Q: The target is a zinc-ribbon domain-containing protein from Eubacteriales.

Target sequence: MAFTHKTARYKVIADSGGNRYSFFCDITGALLHTTDPIQAETQEQELETAWEDARKYFNRCHKCGKWVSNAMYNADVAECVECAPWEDPPRYCSHCGKEITSAEIFCPRCGKRLQYGGEGL

Starting minibinder: SARRLLRRAARYRRHFSPEIRRILARLEREITAEAIAELRRAVREDKGMSPRMRAFLEELVAVLEQELAQ

Backbone model:
């Protein structure tokens, strides 16, 4: 079932000057922004104002529609890291932990094949 | 949840120093303020870490702190 997301997931917080809105990364649940108090004619207008304030902290995944933090966004393909994991080369051998400083296929210490890129888990 | 994010971090072991991997393994067993602080320090001090991996682990630390505060 595909998500249809006008905004990231949020919570409304009642405050003396009006409602405040906290927005969370759709993947991690990290709090990315809480607005100052907002008042508008309707709650829908409050949310629209709040989201325009918060939107700069989020990226929309073009595959699944989730709103995610910069940390969870693969900008190379405009998709979240769950849809498109990073394929950066390894810094360390996954088996023995030796630091990899050149482009090797096999770990120079233990001989195991180095892990490159896009293995989904 | 933080525990699901910790398991997801395992897919990126090839990017984490042995020290960071040990701290992540401790956190998978038990989430404590001490281990979170150690992770935050280790991430800050890892000069070879790519911006992508640093941002990932910083968000993990933030989520861990959120859960611990509750």
């Amino acid at each position: 079932m595909a998500f249809t997301h006008k905004t990231a997931r949020y919570k409304v917080i009642a405050d003396s000057g009006g409602n405040r809105y906290s927005f969370f990364c759709d993947i991690t649940g990290a709090l990315l922004h809480t607005t100052d108090p907002i008042q508008a004619e309707t709650q829908e207008q409050e949310l629209e104002t709040a989201w325009e304030d918060a939107r700069k902290y989020f990226n929309r995944c073009h595959k699944c529609g989730k709103w995610v933090s910069n940390a969870m966004y693969n900008a190379d393909v405009a998709e979240c890291v769950e849809c498109a994991p990073w394929e950066d080369p390894p810094r360390y051998c996954s088996h023995c932990g030796k630091e990899i400083t050149s482009a090797e296929i096999f770990c120079p210490r233990c001989g195991k094949r180095l892990q490159y890129g896009g293995e989904g888990l | 949840s933080a525990r699901r994010l910790l398991r997801r971090a395992a897919r990126y072991r090839r990017h984490f120093s042995p020290e960071i991997r040990r701290i992540l393994a401790r956190l998978e067993r038990e989430i404590t303020a001490e281990a979170i602080a150690e992770l935050r320090r280790a991430v800050r001090e890892d000069k070879g870490m790519s911006p992508r991996m640093r941002a990932f682990l910083e968000e993990l630390v933030a989520v861990l702190e959120q859960e611990l505060a509750q």

A: All structures and binding changes here are a model's predictions, not measurements.

Q: The first trial pairs R11F with E59L. Binder Arg11, in helix 1, grazes target Glu119 and Leu121. Binder Glu59, in helix 4, hydrogen-bonds to target Thr28 and Ser69 and rests against Ala30 and Ala71. Suppose both replacements are introduced. What happens to binding?

A: It likely weakens greatly, and the model cannot place the binder with confidence. Leucine cannot make glutamate's side-chain hydrogen bonds, which may matter, but either replacement could be responsible. Neither is kept.

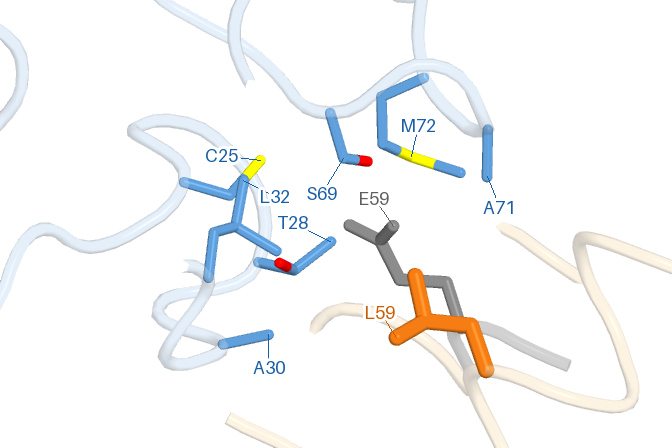
E59L near target Thr28 and Ser69, with the old side chain gray, the new one orange and target residues blue. Dashes in these pictures mark polar contacts in a single prediction; the text goes by what most predictions agree on, which may be fewer bonds.

Q: Binder Phe16, in a loop, brushes target Tyr92. Binder Arg52, in helix 4, forms salt bridges with target Asp76 and Asp88 and lies against Trp86. How would you characterise F16W with R52I?

A: Greatly impaired binding is predicted. Tryptophan still only brushes Tyr92, while isoleucine keeps the Trp86 contact without either salt bridge. The lost charge is the likelier cause, though this pair cannot establish that.

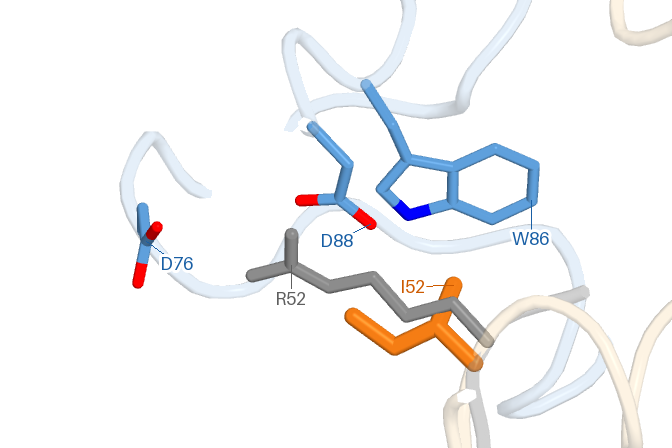
R52I beside target Asp76, Trp86 and Asp88.

Q: Does F16G alone, at that light contact with target Tyr92, enhance binding?

A: No, it reduces predicted binding. Glycine also grazes Tyr92, so the contacts don't explain the drop. Perhaps it leaves the binder's loop too flexible.

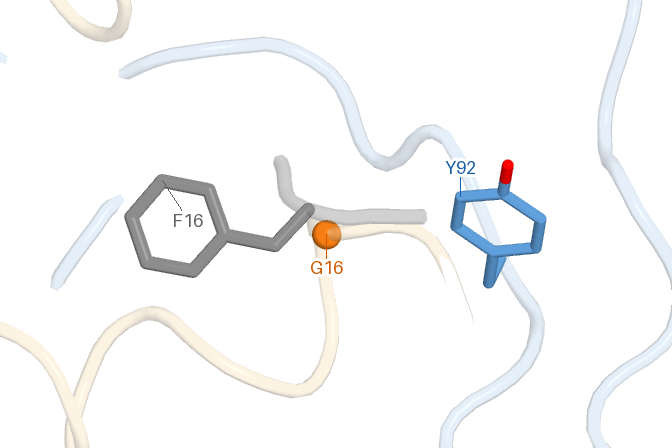
F16G beside target Tyr92.

Q: E59R replaces the binder glutamate bonded to target Thr28 and Ser69. Is it worse than the best design so far?

A: Yes, far worse in the prediction, with no reliable placement of the binder. Arginine is longer and oppositely charged, so it probably suits those hydroxyl groups poorly in the space available.

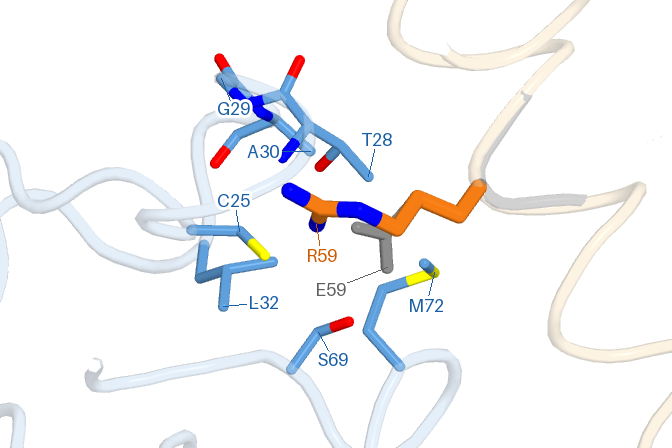
E59R, laid onto the earlier design's pose, near target Thr28, Ala30 and Ser69.

Q: Binder His15, in helix 1, contacts target Asp88, and binder Gly48, in a loop, just reaches target Arg91. What happens if H15R and G48W are introduced?

A: Binding probably weakens sharply. The modelled complex is too uncertain to supply contacts. Both replacements add bulk and might crowd the interface, but their effects cannot be separated.

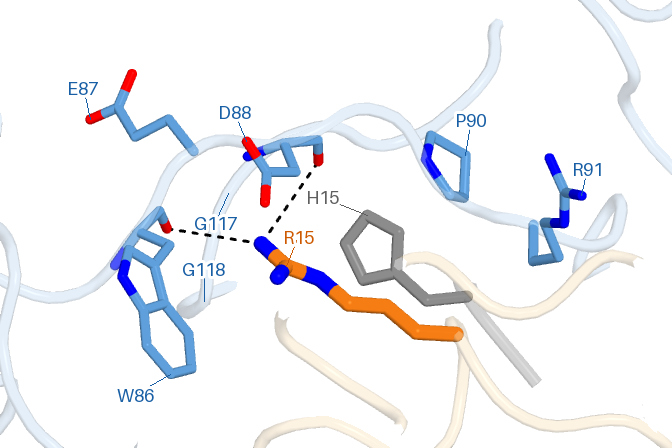
H15R near target Trp86, Asp88 and Arg91.

Q: Binder Asp46, in a loop, forms a salt bridge with target Arg91. What is the outcome of D46E?

A: Essentially unchanged predicted binding. Glutamate keeps the bridge and adds a hydrogen bond to target Tyr92, suggesting that either acid serves here. The starting binder remains the best design so far.

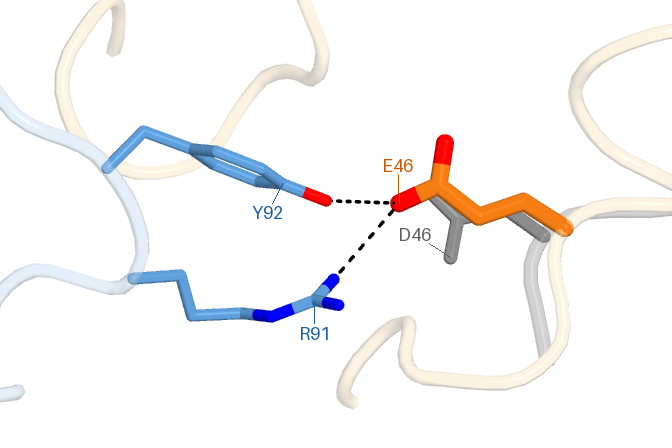
D46E beside target Arg91 and Tyr92.

Q: Binder Arg14, in helix 1, lies against target Pro90 and Gln115, pairs backbone to backbone with Arg91 and Tyr92, and hydrogen-bonds to the backbone of Gly117. Does R14H enhance binding?

A: Yes, it is predicted to, and it is carried forward. Histidine keeps those contacts and adds a hydrogen bond to the backbone of target Gln115, although binder Arg52 loses its bridge to target Asp76. The compact polar ring may fit between these target loops better than a long, flexible arginine.

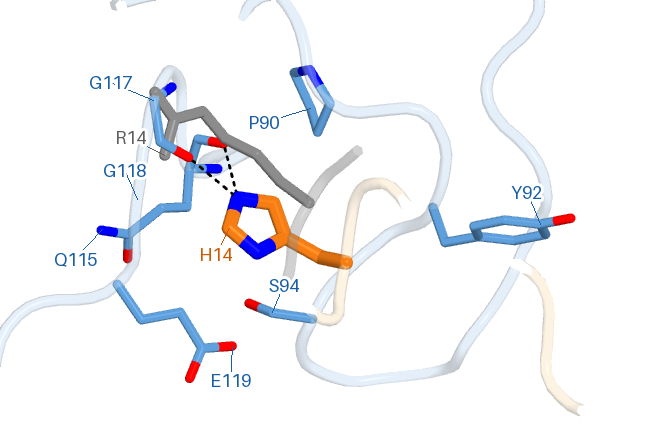
R14H among target Pro90, Tyr92, Gln115 and Gly117.

Q: E59I puts isoleucine where the binder hydrogen-bonds to target Thr28 and Ser69. Does it bind worse than the best design so far?

A: Yes, the model expects much worse binding. Isoleucine touches only Thr28 and makes neither bond, and binder Gln66 loses contact with target Ala30. Hydrophobic contact apparently cannot stand in for those polar interactions.

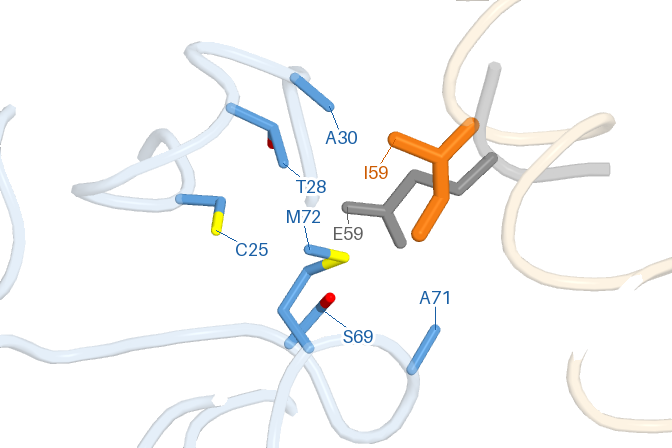
E59I near target Thr28, Ala30 and Ser69.

Q: Suppose G48Y replaces the binder's loop glycine that skims target Arg91. What happens?

A: Binding likely weakens. The new tyrosine meets target Tyr92 and Glu99, and its backbone bonds to Arg91. However, binder His15 loses backbone partners at target Pro89 and Gly117, and binder Tyr12 leaves Gly117. The added bulk may shift helix 1, so new contacts need not mean a better fit.

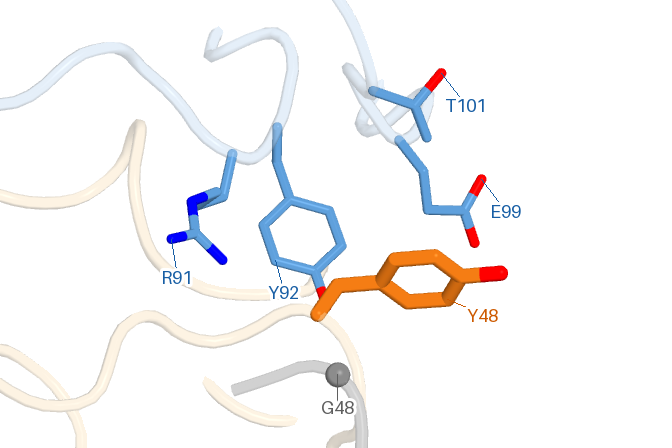
G48Y near target Arg91, Tyr92 and Glu99.

Q: Binder Arg52 now rests on target Trp86 and bridges to Asp88. How would you characterise R52Q?

A: Severely impaired binding, as modelled. Glutamine retains the Trp86 contact but loses the salt bridge, and binder Arg4 loses its own to target Glu82. This single replacement supports the idea that position 52 needs a positive charge facing the target's acidic patch.

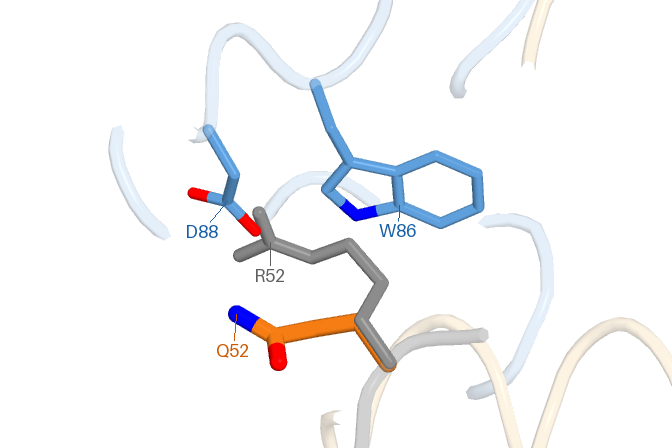
R52Q beside target Trp86 and Asp88.

Q: Binder Arg11 now leans on target Leu121, while binder Asp46 pairs with target Arg91. Does R11Q with D46L enhance binding?

A: No, computed binding falls steeply. Glutamine still meets Leu121, but the new leucine finds no lasting partner on the target. Losing the Arg91 salt bridge is a plausible cause, though neither replacement is tested alone.

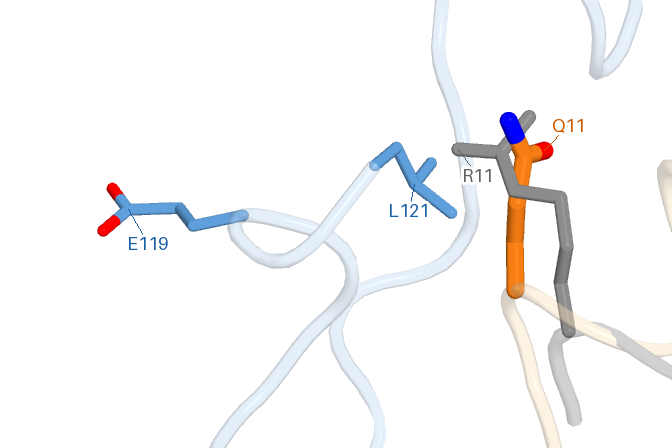
R11Q near target Glu119 and Leu121.

Q: Binder His15 touches target Asp88 and bonds to the backbones of Pro89 and Gly117. Binder Val63, in helix 4, sits against target Thr28 and Ala30. Is H15S with V63T worse than the best design so far?

A: Yes, far worse by prediction. Serine only skims target Arg91 and Tyr92, and threonine keeps just a trace of valine's contacts. Serine may be too short and threonine too polar, but the share of each is unclear.

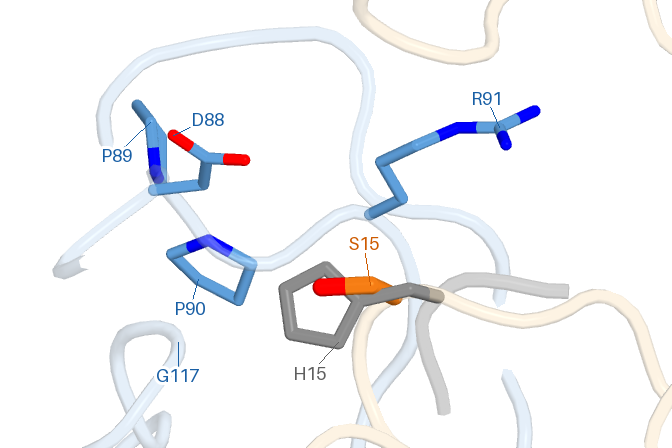
H15S near target Asp88, Pro89 and Gly117.

Q: In binder helix 1, Ala2 has no stable contact, while Tyr12 meets target Trp86, Gly117 and Gly118. What happens if A2I and Y12F are introduced?

A: Binding likely improves, and both are carried forward. Isoleucine makes no stable contact either, while phenylalanine settles against target Pro85 and Trp86. The backbone of binder Arg11 gains a bond to target Gln115, though binder His15 loses its bonds to the target backbone. A ring without a hydroxyl may suit this nonpolar patch, but the pair alone cannot assign credit.

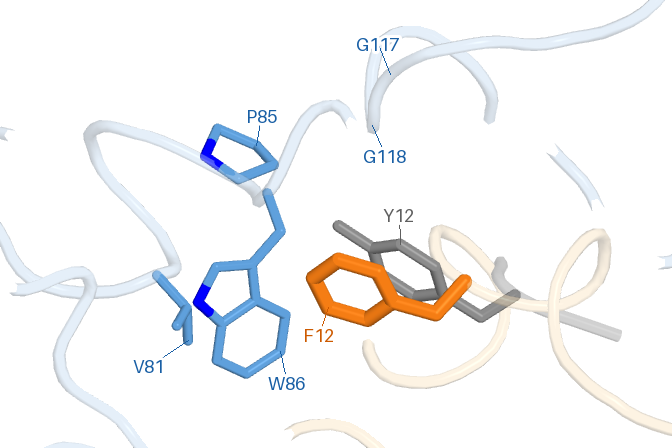
Y12F near target Pro85, Trp86, Gly117 and Gly118.

Q: F12Y restores the hydroxyl on the ring touching target Pro85 and Trp86, leaving binder Ile2 in place. What is the outcome?

A: Impaired binding is expected, so phenylalanine stays. Tyrosine keeps both contacts and also reaches target Gly118. This isolates a benefit from binder Phe12, perhaps because partly burying a hydroxyl without a hydrogen-bond partner is costly.

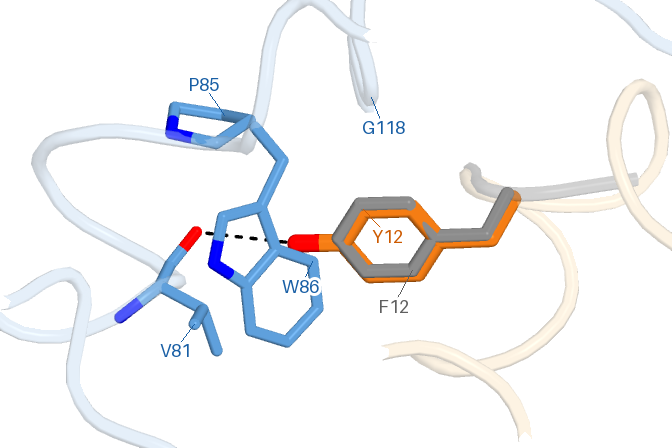
F12Y near target Pro85, Trp86 and Gly118.

Q: Binder Phe56, in helix 4, nestles against target Met72 and Trp86. Does F56K enhance binding?

A: No, it reduces modelled binding. Lysine keeps only Met72, and binder Phe12 also loses target Pro85 and Trp86. The two binder rings probably support a shared hydrophobic cluster that a charged side chain disrupts.

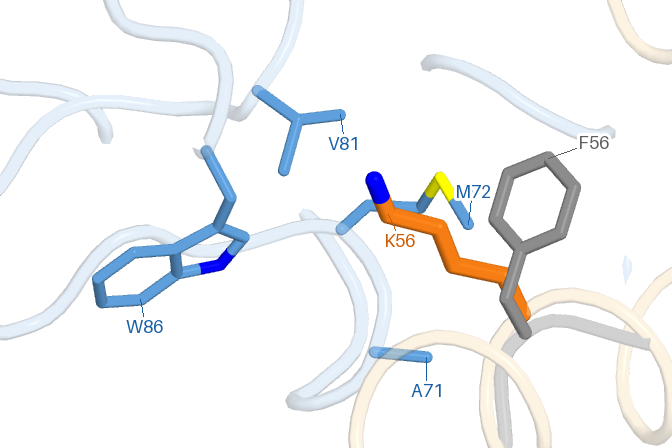
F56K near target Met72 and Trp86.

Q: Binder Arg8, in helix 1, forms a salt bridge with target Glu82. Is R8L worse than the best design so far?

A: No, it is predicted to be better, and it is kept. Leucine lies against Glu82, while binder Arg4 takes over the salt bridge, despite approaching the like charge of target Lys66. Leucine may supply a snug contact while its neighbour preserves the charge pairing.

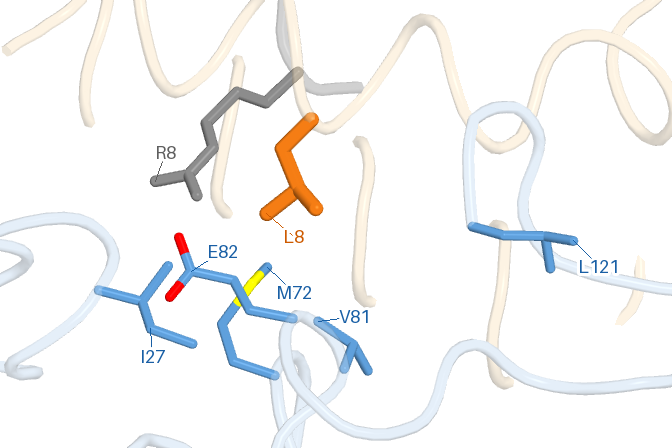
R8L near target Ile27, Val81 and Glu82.

Q: Binder Pro18, in helix 2, rests on target Tyr92. Suppose P18L is introduced. What happens to binding?

A: Probably little change at all. Leucine contacts target Gly97 instead, apparently an even trade, and proline stays.

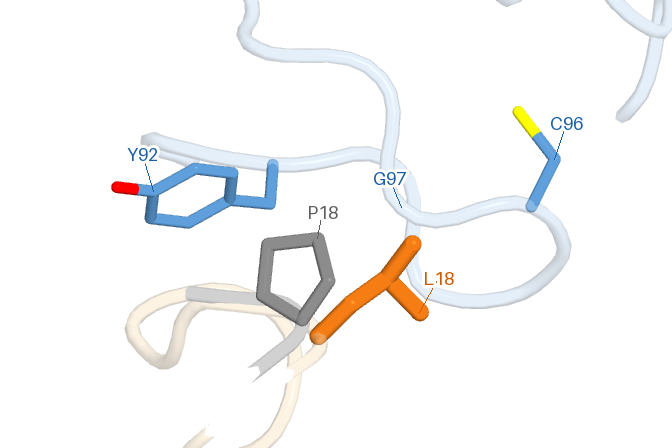
P18L near target Tyr92 and Gly97.

Q: Binder Glu59 still bonds to target Thr28 and Ser69, and touches Ala30, Ala71 and Met72. How would you characterise E59G?

A: Greatly impaired binding, the model predicts. Glycine holds no lasting contact, and binder Ala55 loses target Ala71. Small, hydrophobic and positive replacements all fare badly here, which suggests a need for glutamate's reach and its ability to accept hydrogen bonds.

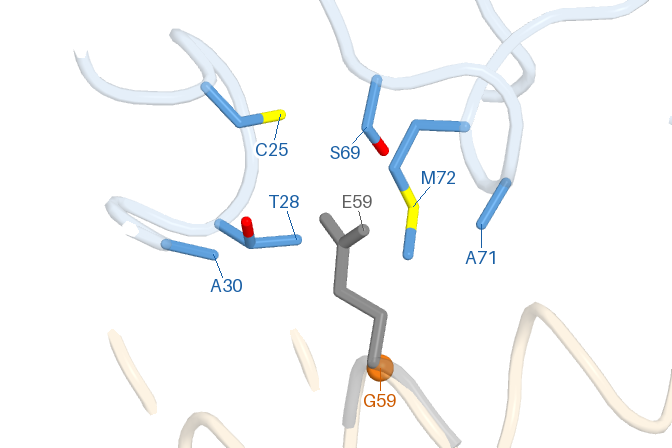
E59G near target Thr28, Ser69 and Ala71.

Q: Binder Arg11 now hydrogen-bonds to the backbone of target Glu82, and through its own backbone to target Gln115. Does R11K enhance binding?

A: No, predicted binding is about the same, so arginine stays. Lysine keeps the Gln115 bond and exchanges the Glu82 bond for contacts with target Gly118 and Leu121. Either long, positive side chain seems acceptable.

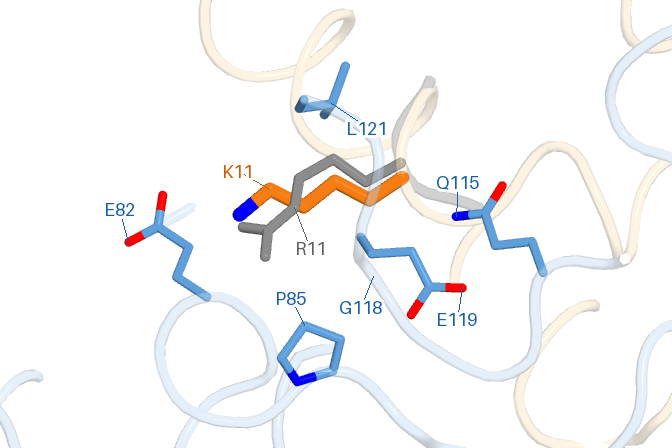
R11K near target Glu82, Gln115, Gly118 and Leu121.

Q: Which design is best overall?

A: The one carrying A2I, R8L, Y12F and R14H. It has a confidently modelled interface and is predicted to bind far better than the start.

Final sequence: SIRRLLRLAARFRHHFSPEIRRILARLEREITAEAIAELRRAVREDKGMSPRMRAFLEELVAVLEQELAQ

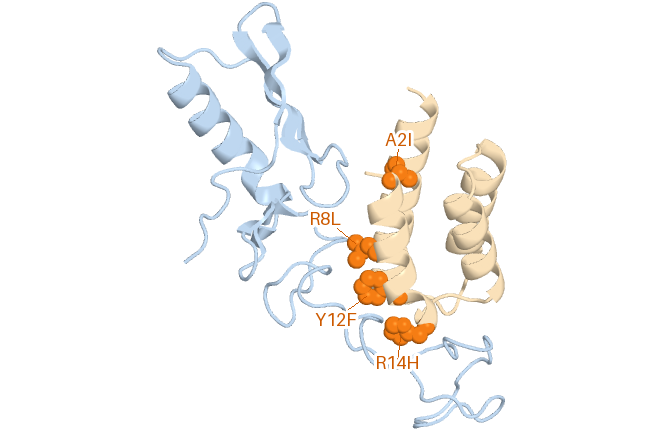
The final complex, with the target pale blue, the binder pale orange and side chains that differ from the start as orange spheres.

Q: What does this target want from a binder?

A: The predictions favor polar anchors around a hydrophobic centre. In binder helix 4, they favor Glu59 accepting hydrogen bonds from target Thr28 and Ser69, positive Arg52 facing target Asp88, and aromatic Phe56 against target Met72 and Trp86. In helix 1, they favor Phe12 beside that same tryptophan, Leu8 against target Glu82 with binder Arg4 supplying the salt bridge, and compact His14 by target Pro90 and Gln115. Either acid at binder position 46 suits target Arg91, while position 11 tolerates lysine and position 18 leucine.

They disfavor replacing binder Glu59, neutralising position 52, or putting lysine at 56, glycine at 16, or tyrosine at 12 or 48. Binder His15 and Val63 may also be worth preserving, though that evidence comes only from paired replacements.